Designing an antibody against a Streptomyces viridochromogenes putative ATP/GTP binding protein

Target sequence: MCCAGSPPTRWHAAPDTHGGPVTRVGSGTVNDPSAKTSHEVDVAAHGEDGDGREALLGIGEAKWNDVMGAGHLERLRRIRTLLTTRGTATEATRPHCFSGAGFTDELHHLARNDPAIQLIDLTRLCHGE

Starting antibody Fv, with each chain numbered sequentially: VH: EVQLQQSGAELVRPGALVKLSCKASGFSINFFPTHWVKQRPEQGLELIGWIFAGNGQTIYDPKFQDKASITADTSSNTAYLQLSSLTSEDTAVYYCARGDALLLEYWGQGTTLTVSS VL: DIKMTQSPSSMSASLGESVTITCKASRDISIFLSWYQQKPWKSPKTLIYYTDKLEDGVPSRFSGSGSGQDYSLTISSLESDDTATYYCLQQYDRVYTFGSGTKLELK

Predicted starting complex, target first:
């Protein structure tokens, strides 16, 4: 397996937009005070937006042994909302779903209907797409 | 904070053409679709279509395909709805909205268009 | 296009009652359904998305349910502020379609 544990930093977080390549990848936790919990963000991808400024280009969840579904996308939407509320610039922040086991038909359907959603399987991750 | 600021009310004659605007702040229309929704008082809400400016993709409800033209200007972060060959049936409030595949989360304030001879 | 049949078209109810509004899709929409509240002269406001997920700031007396072609919005313990028109929206297709709306008035 060429992608052991974390996505490589060389993939393009927003390949169908005018934004730049990813320059750094991290992870973190976002507090959700209204739900009295926190959310882990597996992937936080930063790079240049279309104006050359550092931007959070993507937030992502990675599942290597489980098929990823639309509920995971809903959680990423929630995380982005929380980041926006606390003052993080999310103008360019797109949801990224990484899976080694694939995606449900329902999530594939959503991604075909919403170009902001990025589905990244093992092939795409390892080949930098 | 995400906001959608729409252009002001329009009063136009039948057969005219009008261009409504929706200026986004707090997000880039280059990365998120912008939607247009029509509301006549007695007919509820109808999607006209949406644009993803990042790849130029536009989607129209077929009943608006010959009526409406949706465009965007990424340099001003503004989406536009152009309506042609106006009739009284085009009298409505027009909303722009930003959303995703799960919901239309942020709505503009609406633009009232009145088509009157 | 996917047709959304929303019922009833209007209703009256008393404070403290519970009401249920339904939407039926012309095909399986795989839970891609949201509910909106609109008060006179205001933009629509999201209540529920993904069939049963409550948007922030929406009181817990609003709830959604459904699957396949059949979906519902329930408003329990009605308050005077709930006087509004309610719409469902399917987003299974790229051409989204709204239900025709339900006007709720409190007695």
């Amino acid at each position: 397996m060429c992608c052991a544990g974390s996505p490589p930093t060389r993939w393009h977080a927003a390949p169908d937009t005018h934004g730049g390549p990813v320059t750094r990848v991290g992870s973190g936790t976002v507090n959700d005070p209204s739900a009295k919990t926190s959310h882990e963000v597996d992937v936080a991808a930063h790079g240049e937006d279309g104006d050359g400024r550092e931007a959070l280009l993507g937030i992502g969840e990675a599942k290597w042994n489980d098929v990823m579904g639309a509920g995971h996308l809903e959680r990423l939407r929630r995380i982005r909302t929380l980041l926006t509320t606390r003052g993080t610039a999310t103008e360019a922040t797109r949801p990224h779903c990484f899976s080694g086991a694939g995606f449900t038909d329902e999530l594939h359907h959503l991604a075909r209907n919403d170009p902001a959603i990025q589905l990244i399987d093992l092939t795409r991750l390892c080949h930098g797409e | 904070e995400v906001q959608l600021q729409q252009s002001g009310a329009e009063l136009v004659r039948p057969g005219a053409l009008v261009k409504l605007s929706c200026k986004a702040s707090g997000f880039s229309i280059n990365f998120f679709p912008t939607h247009w929704v029509k509301q006549r008082p007695e007919q509820g809400l109808e999607l006209i279509g949406w644009i993803f400016a990042g790849n130029g993709q536009t989607i129209y409800d077929p009943k608006f395909q010959d009526k409406a033209s949706i465009t965007a200007d990424t340099s001003s972060n503004t989406a536009y709805l152009q309506l042609s060959s106006l009739t009284s049936e085009d009298t409505a409030v027009y909303y722009c909205a930003r959303g995703d595949a799960l919901l239309l989360e942020y709505w503009g304030q609406g633009t009232t268009l009145t088509v009157s001879s | 296009d996917i047709k959304m049949t929303q019922s009833p078209s209007s209703m009256s109810a008393s404070l403290g009652e519970s009401v249920t509004i339904t939407c039926k899709a012309s095909r399986d929409i795989s839970i891609f359904l949201s509910w909106y509240q609109q008060k006179p002269w205001k933009s629509p406001k999201t209540l529920i998305y993904y069939t049963d997920k409550l948007e922030d700031g929406v009181p817990s007396r609003f709830s959604g349910s459904g699957s396949g072609q059949d979906y519902s919005l329930t408003i329990s313990s009605l308050e005077s502020d709930d006087t509004a028109t309610y719409y469902c929206l399917q987003q299974y297709d790229r051409v989204y379609t709204f239900g025709s709306g339900t006007k709720l008035e409190l007695k």

Nothing here was measured in an experiment; all structures and binding effects are computational predictions.

1. Light-chain Ser30, in CDR-L1, only grazes target Glu106, while light-chain framework Tyr49 packs against and hydrogen-bonds to Glu74 and Arg77 on a target helix. What follows from S30A with Y49Q? The predicted effect is neutral, and the starting design remains the incumbent. Neither new residue keeps a steady contact, but others appear, including light-chain Tyr50 against target Leu110, and may compensate.

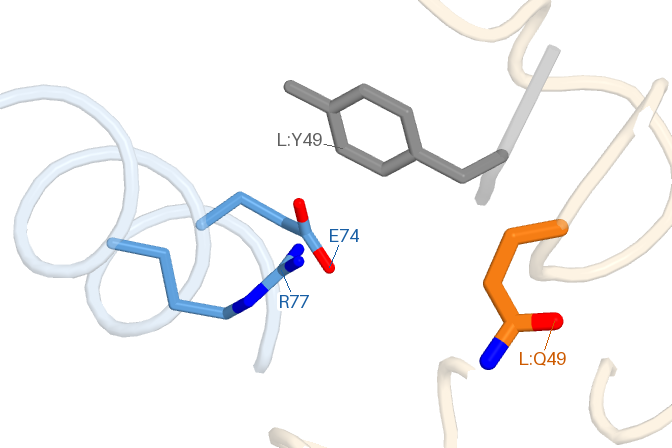
Light-chain Y49Q beside target Glu74 and Arg77, with the old side chain gray, the new one orange and target residues blue. The close-ups each come from a single predicted structure, whose polar contacts are dashed; only those that persist from model to model count as bonds in the text.

2. In CDR-H1, heavy-chain Phe31 rests on target Thr17, Ala92 and Arg94, and heavy-chain Phe32 on target Arg80. How do F31Y and F32H fare together? They are expected to reduce affinity and are dropped. No reliable pose emerges. Both rings become more polar, which might weaken their packing, but neither mutation can be singled out.

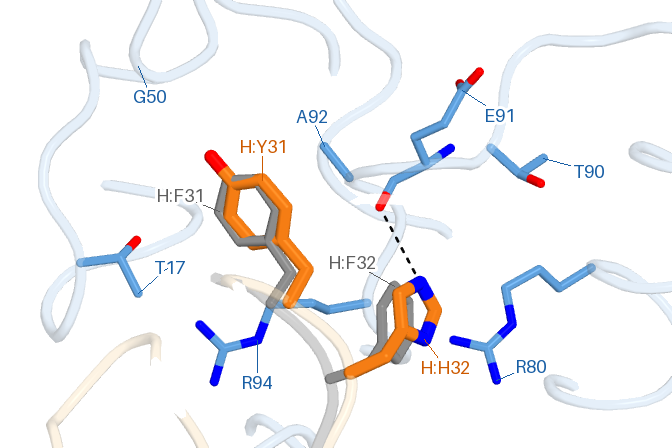
Heavy-chain F31Y and F32H with nearby target residues, including Thr17, Arg80, Ala92 and Arg94.

3. Light-chain Ser30 brushes target Glu106, and light-chain Asp93, in CDR-L3, brushes target His109 and Asn113. What if they are changed by S30Y and D93T? The predicted effect is negative, so the incumbent stays. The variant cannot be placed with confidence, and such faint original contacts do not explain the loss.

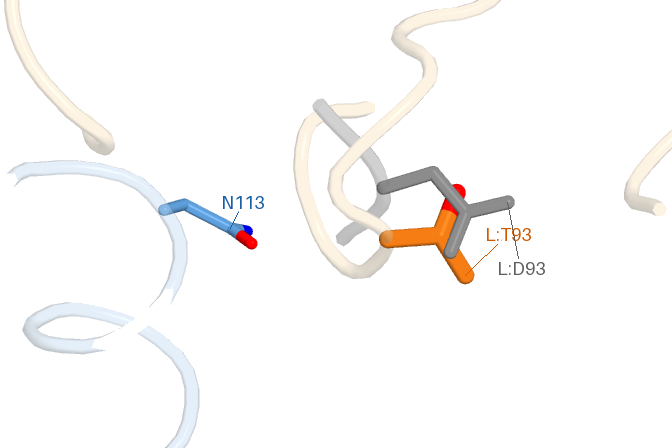
Light-chain D93T next to target Asn113.

4. Heavy-chain Ala101, in CDR-H3, packs on target Leu110 and Asp114 and makes a backbone hydrogen bond to the latter. What does A101M do? It is expected to enhance affinity, and this variant becomes the incumbent. The pose shifts, the hydrogen bond survives, and the methionine lies against target Leu73, Arg77 and Pro95. A long, flexible, nonpolar side chain probably fills space between helix and strand that alanine cannot reach.

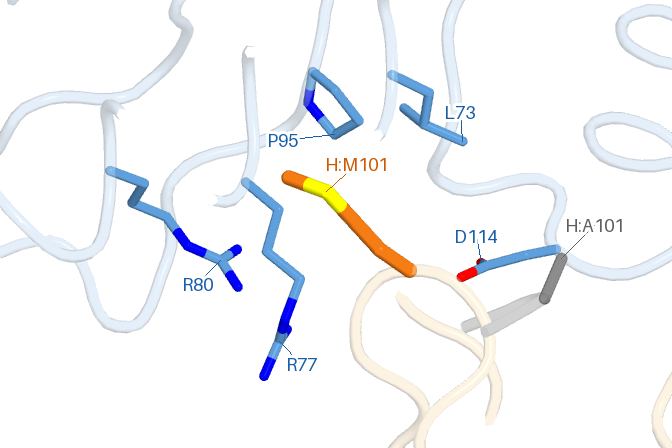
Heavy-chain A101M among target Leu73, Arg77, Arg80, Pro95 and Asp114.

5. Heavy-chain Phe31 now touches target Pro15, Asp16, Gly19 and Arg94, with a backbone hydrogen bond to that arginine. How does F31T compare? Predicted affinity is essentially unchanged, and the incumbent is kept. Threonine retains the hydrogen bond and the packing on Gly19 and Arg94, suggesting that the ring adds little in this pose.

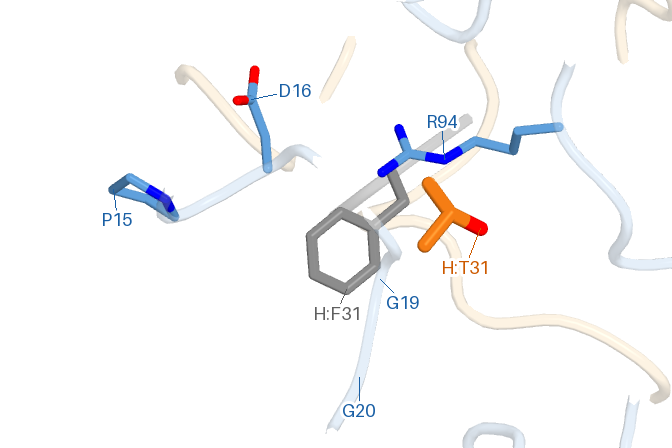
Heavy-chain F31T near target Pro15, Asp16, Gly19 and Arg94.

6. Heavy-chain Met101 sits against target Leu73, Arg77 and Pro95, while light-chain Arg94, in CDR-L3, leans on target Arg112 and Asn113. What comes of heavy-chain M101Y with light-chain R94W? The predicted effect is strongly negative, and both are discarded. No dependable pose is found. A rigid tyrosine may fit poorly where methionine can bend, though the bulky tryptophan could equally be responsible.

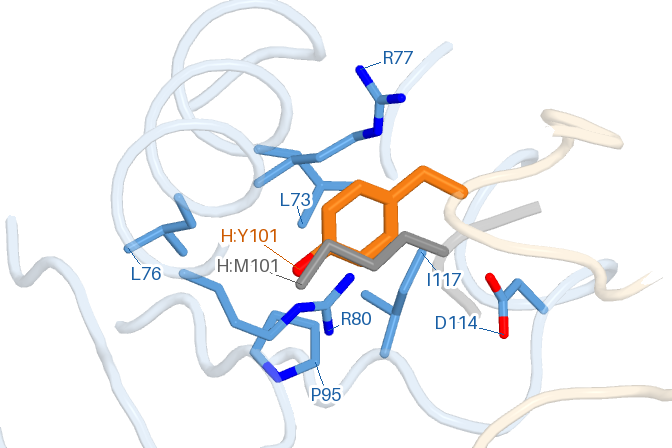
Heavy-chain M101Y with target residues including Leu73, Arg77, Pro95 and Asp114.

7. Heavy-chain Pro33, in CDR-H1, skims the target loop from Asp114 to Ala116, and heavy-chain Phe52, in CDR-H2, packs on target Pro115. Where do P33N and F52L lead? Little change in affinity is expected, so the incumbent holds. In a shifted pose, the asparagine hydrogen-bonds to target Asp114 and the leucine touches target Asp16 and Pro115. Losses elsewhere, including the hydrogen bond from heavy-chain Arg98 to the backbone of target Glu91, may offset these gains.

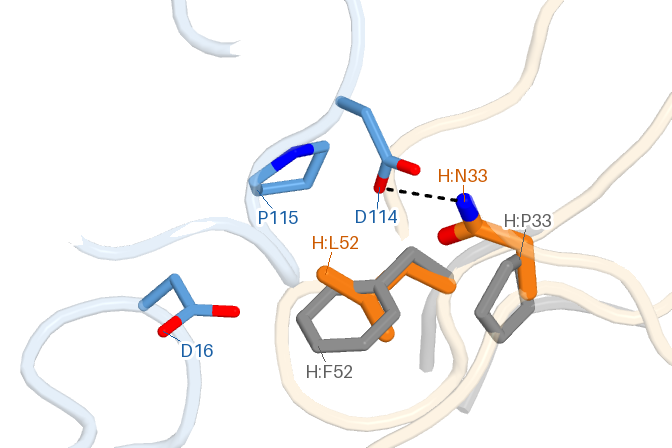
Heavy-chain P33N and F52L beside target Asp16, Asp114 and Pro115.

8. Light-chain Glu55, in CDR-L2, forms a salt bridge with target Arg77. Light-chain Tyr92, in CDR-L3, packs on target His109 and makes backbone hydrogen bonds to it and to Asn113. What is the effect of E55D with Y92F? The pair is expected to reduce affinity sharply and is set aside. No trustworthy pose results. The shorter aspartate may fail to reach Arg77, although loss of the tyrosine hydroxyl could also matter.

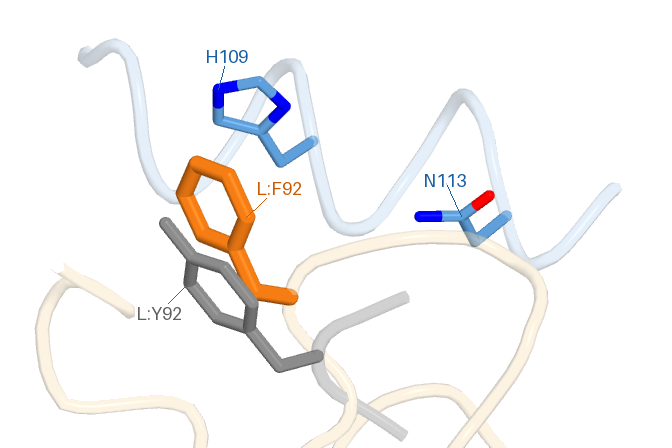
Light-chain Y92F alongside target His109 and Asn113.

9. In the incumbent, heavy-chain Phe32 lies against target Ala92, Arg94 and Ala116. How does F32E perform? Its predicted effect is strongly negative, leaving the incumbent in place. The complex has no well-defined pose. Despite the nearby arginine, this site seems to need nonpolar packing, and a partly buried carboxylate would pay heavily for shedding water.

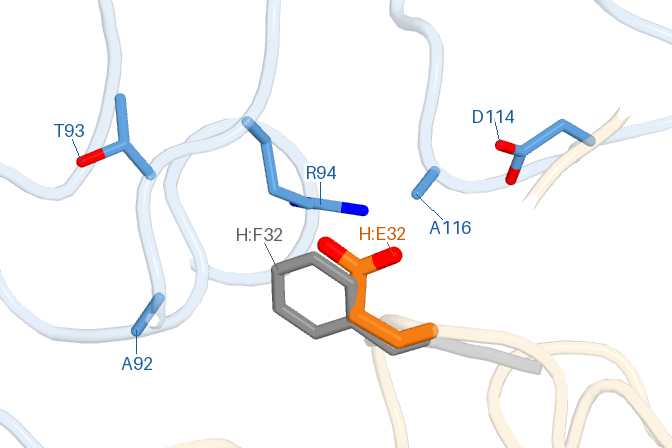
Heavy-chain F32E with target residues including Ala92, Arg94, Asp114 and Ala116.

10. Heavy-chain Phe52 covers target Pro115, while heavy-chain Arg98, in CDR-H3, hydrogen-bonds to the backbone of target Glu91 and lies near the similarly charged target Arg80. What happens with F52A and R98K? A large drop in affinity is predicted, and neither is retained. The pose is uncertain. Alanine may be too small to cover the proline as leucine did, but lysine also gives up arginine's broad hydrogen-bonding group.

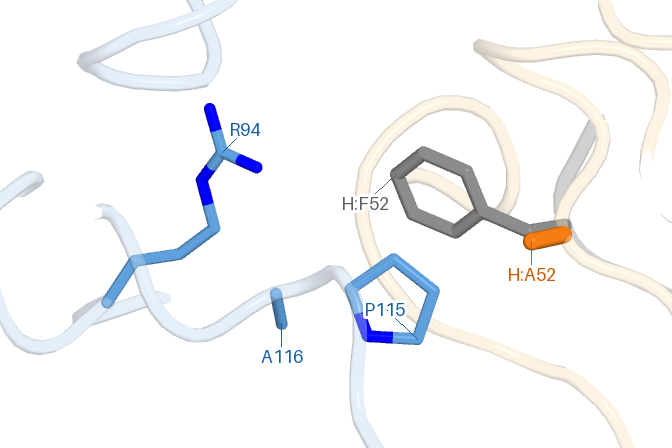
Heavy-chain F52A near target Arg94, Pro115 and Ala116.

11. Heavy-chain Pro33 has only light contact with target Asp114, Pro115 and Ala116. What does P33I bring? It is expected to reduce affinity greatly, so proline stays. No convincing pose is obtained. Since asparagine was tolerated alongside F52L, proline itself seems dispensable; the branched, nonpolar isoleucine may instead crowd the target loop.

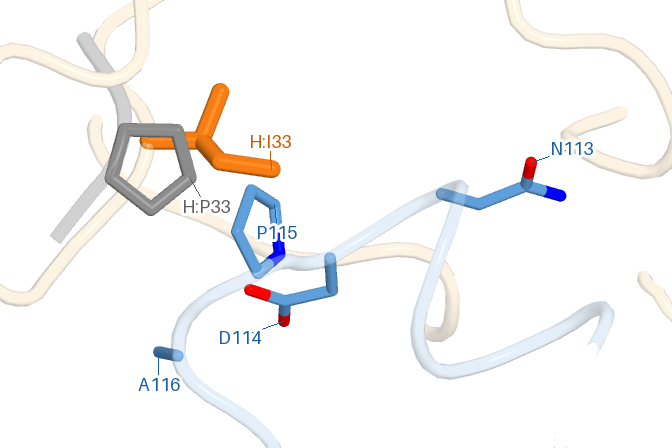
Heavy-chain P33I facing target Asn113, Asp114, Pro115 and Ala116.

12. Heavy-chain Gly99, in CDR-H3, scarcely meets target Asp114, and light-chain Phe32, in CDR-L1, rests on Glu106 and Leu110 of a target helix. How does heavy-chain G99F with light-chain F32L turn out? The predicted effect is positive, and both enter the new incumbent. The phenylalanine packs on target Asn113 and Asp114, while the leucine keeps the helix contacts and adds target His109. Filling vacant space and fitting the helix more closely are both plausible reasons, and the variant does not separate them.

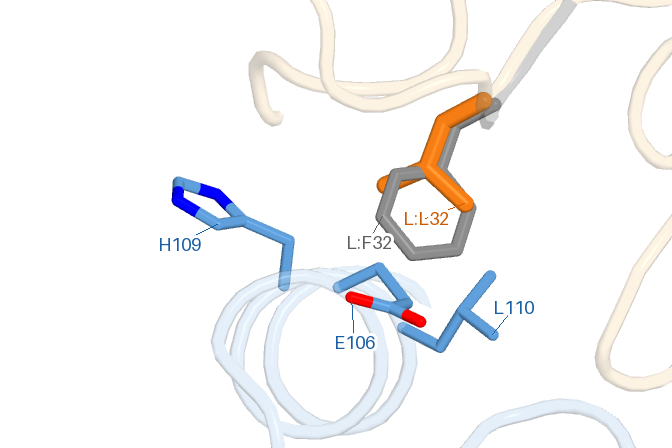
Light-chain F32L against target Glu106, His109 and Leu110.

13. Heavy-chain Phe31 now packs on target Ala92 and Arg94, and heavy-chain Glu105, in CDR-H3, forms a salt bridge with target Arg77. What do F31Y and E105D produce? Together they are expected to enhance affinity, and both are carried forward. The tyrosine lies on target Glu91 and Ala92, the aspartate keeps the salt bridge, and heavy-chain Asp100 gains packing on Arg77. The shorter acid may let CDR-H3 settle closer, though either mutation could account for the gain. F31Y also appeared in variant 2, so the loss there may reflect F32H or the different background.

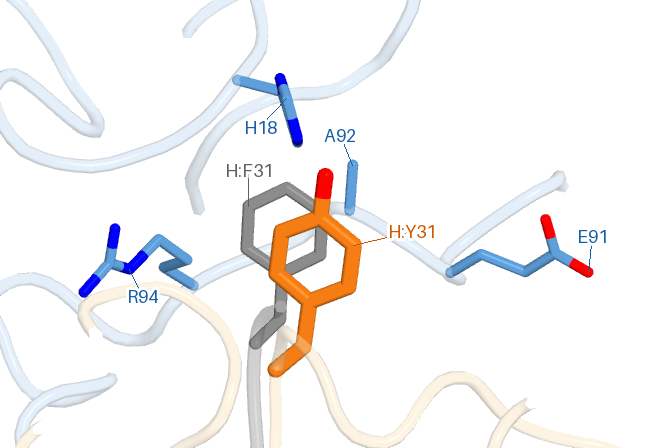
Heavy-chain F31Y near target His18, Glu91, Ala92 and Arg94.

14. Heavy-chain Tyr31 touches target Glu91 and Ala92, while heavy-chain Met101 packs on target Leu73, Arg77, Pro95 and Ile117. What results from Y31F with M101F? The predicted effect is strongly negative, and the incumbent stands. Both residues keep their contacts, with Phe31 adding target Arg94 and Phe101 adding target Arg80, so lost packing is no explanation. Heavy-chain Arg98 ends up near Arg80, which may cause repulsion. Phe31 served in earlier incumbents, so suspicion falls on the rigid ring at 101, though it is not tested alone.

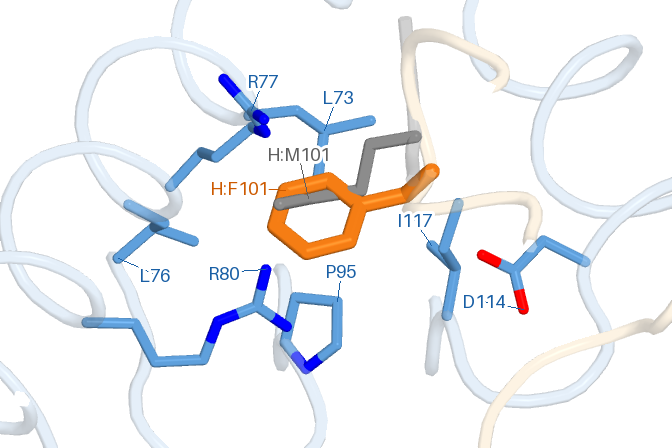
Heavy-chain M101F among target residues including Leu73, Arg77, Arg80, Pro95 and Ile117.

The best design overall is variant 13, combining heavy-chain F31Y, G99F, A101M and E105D with light-chain F32L. Its predicted affinity is far better than that of the starting design, and its modelled interface is moderately confident.

Final sequence: VH: EVQLQQSGAELVRPGALVKLSCKASGFSINYFPTHWVKQRPEQGLELIGWIFAGNGQTIYDPKFQDKASITADTSSNTAYLQLSSLTSEDTAVYYCARFDMLLLDYWGQGTTLTVSS VL: DIKMTQSPSSMSASLGESVTITCKASRDISILLSWYQQKPWKSPKTLIYYTDKLEDGVPSRFSGSGSGQDYSLTISSLESDDTATYYCLQQYDRVYTFGSGTKLELK

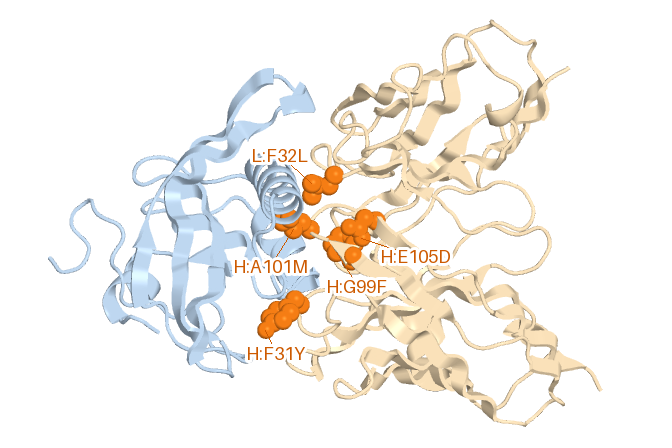
The whole final complex, with the target pale blue, the antibody pale orange and side chains that differ from the start as orange spheres.

The predictions favor an interface centered on CDR-H3, with a flexible methionine at heavy-chain 101 reaching target Leu73, Pro95 and Ile117; this is the only gain traced to a single mutation. Acidic side chains surround the target's arginines: heavy-chain Asp100 and Asp105 and light-chain Glu55 meet Arg77, Asp100 also meets Arg80, and light-chain Asp56 meets Arg78. Nonpolar packing comes from phenylalanines at heavy-chain 32, 52 and 99, against target Arg80, Pro115 and Asp114 respectively, and from leucine at light-chain 32 against target Leu110. Heavy-chain 31 is more permissive, with tyrosine in the best design.

The predictions most clearly disfavor glutamate at heavy-chain 32 and isoleucine at heavy-chain 33. With less certainty, because these mutations came in pairs, they also argue against aromatic rings at heavy-chain 101, alanine at heavy-chain 52 and a shortened acid at light-chain 55.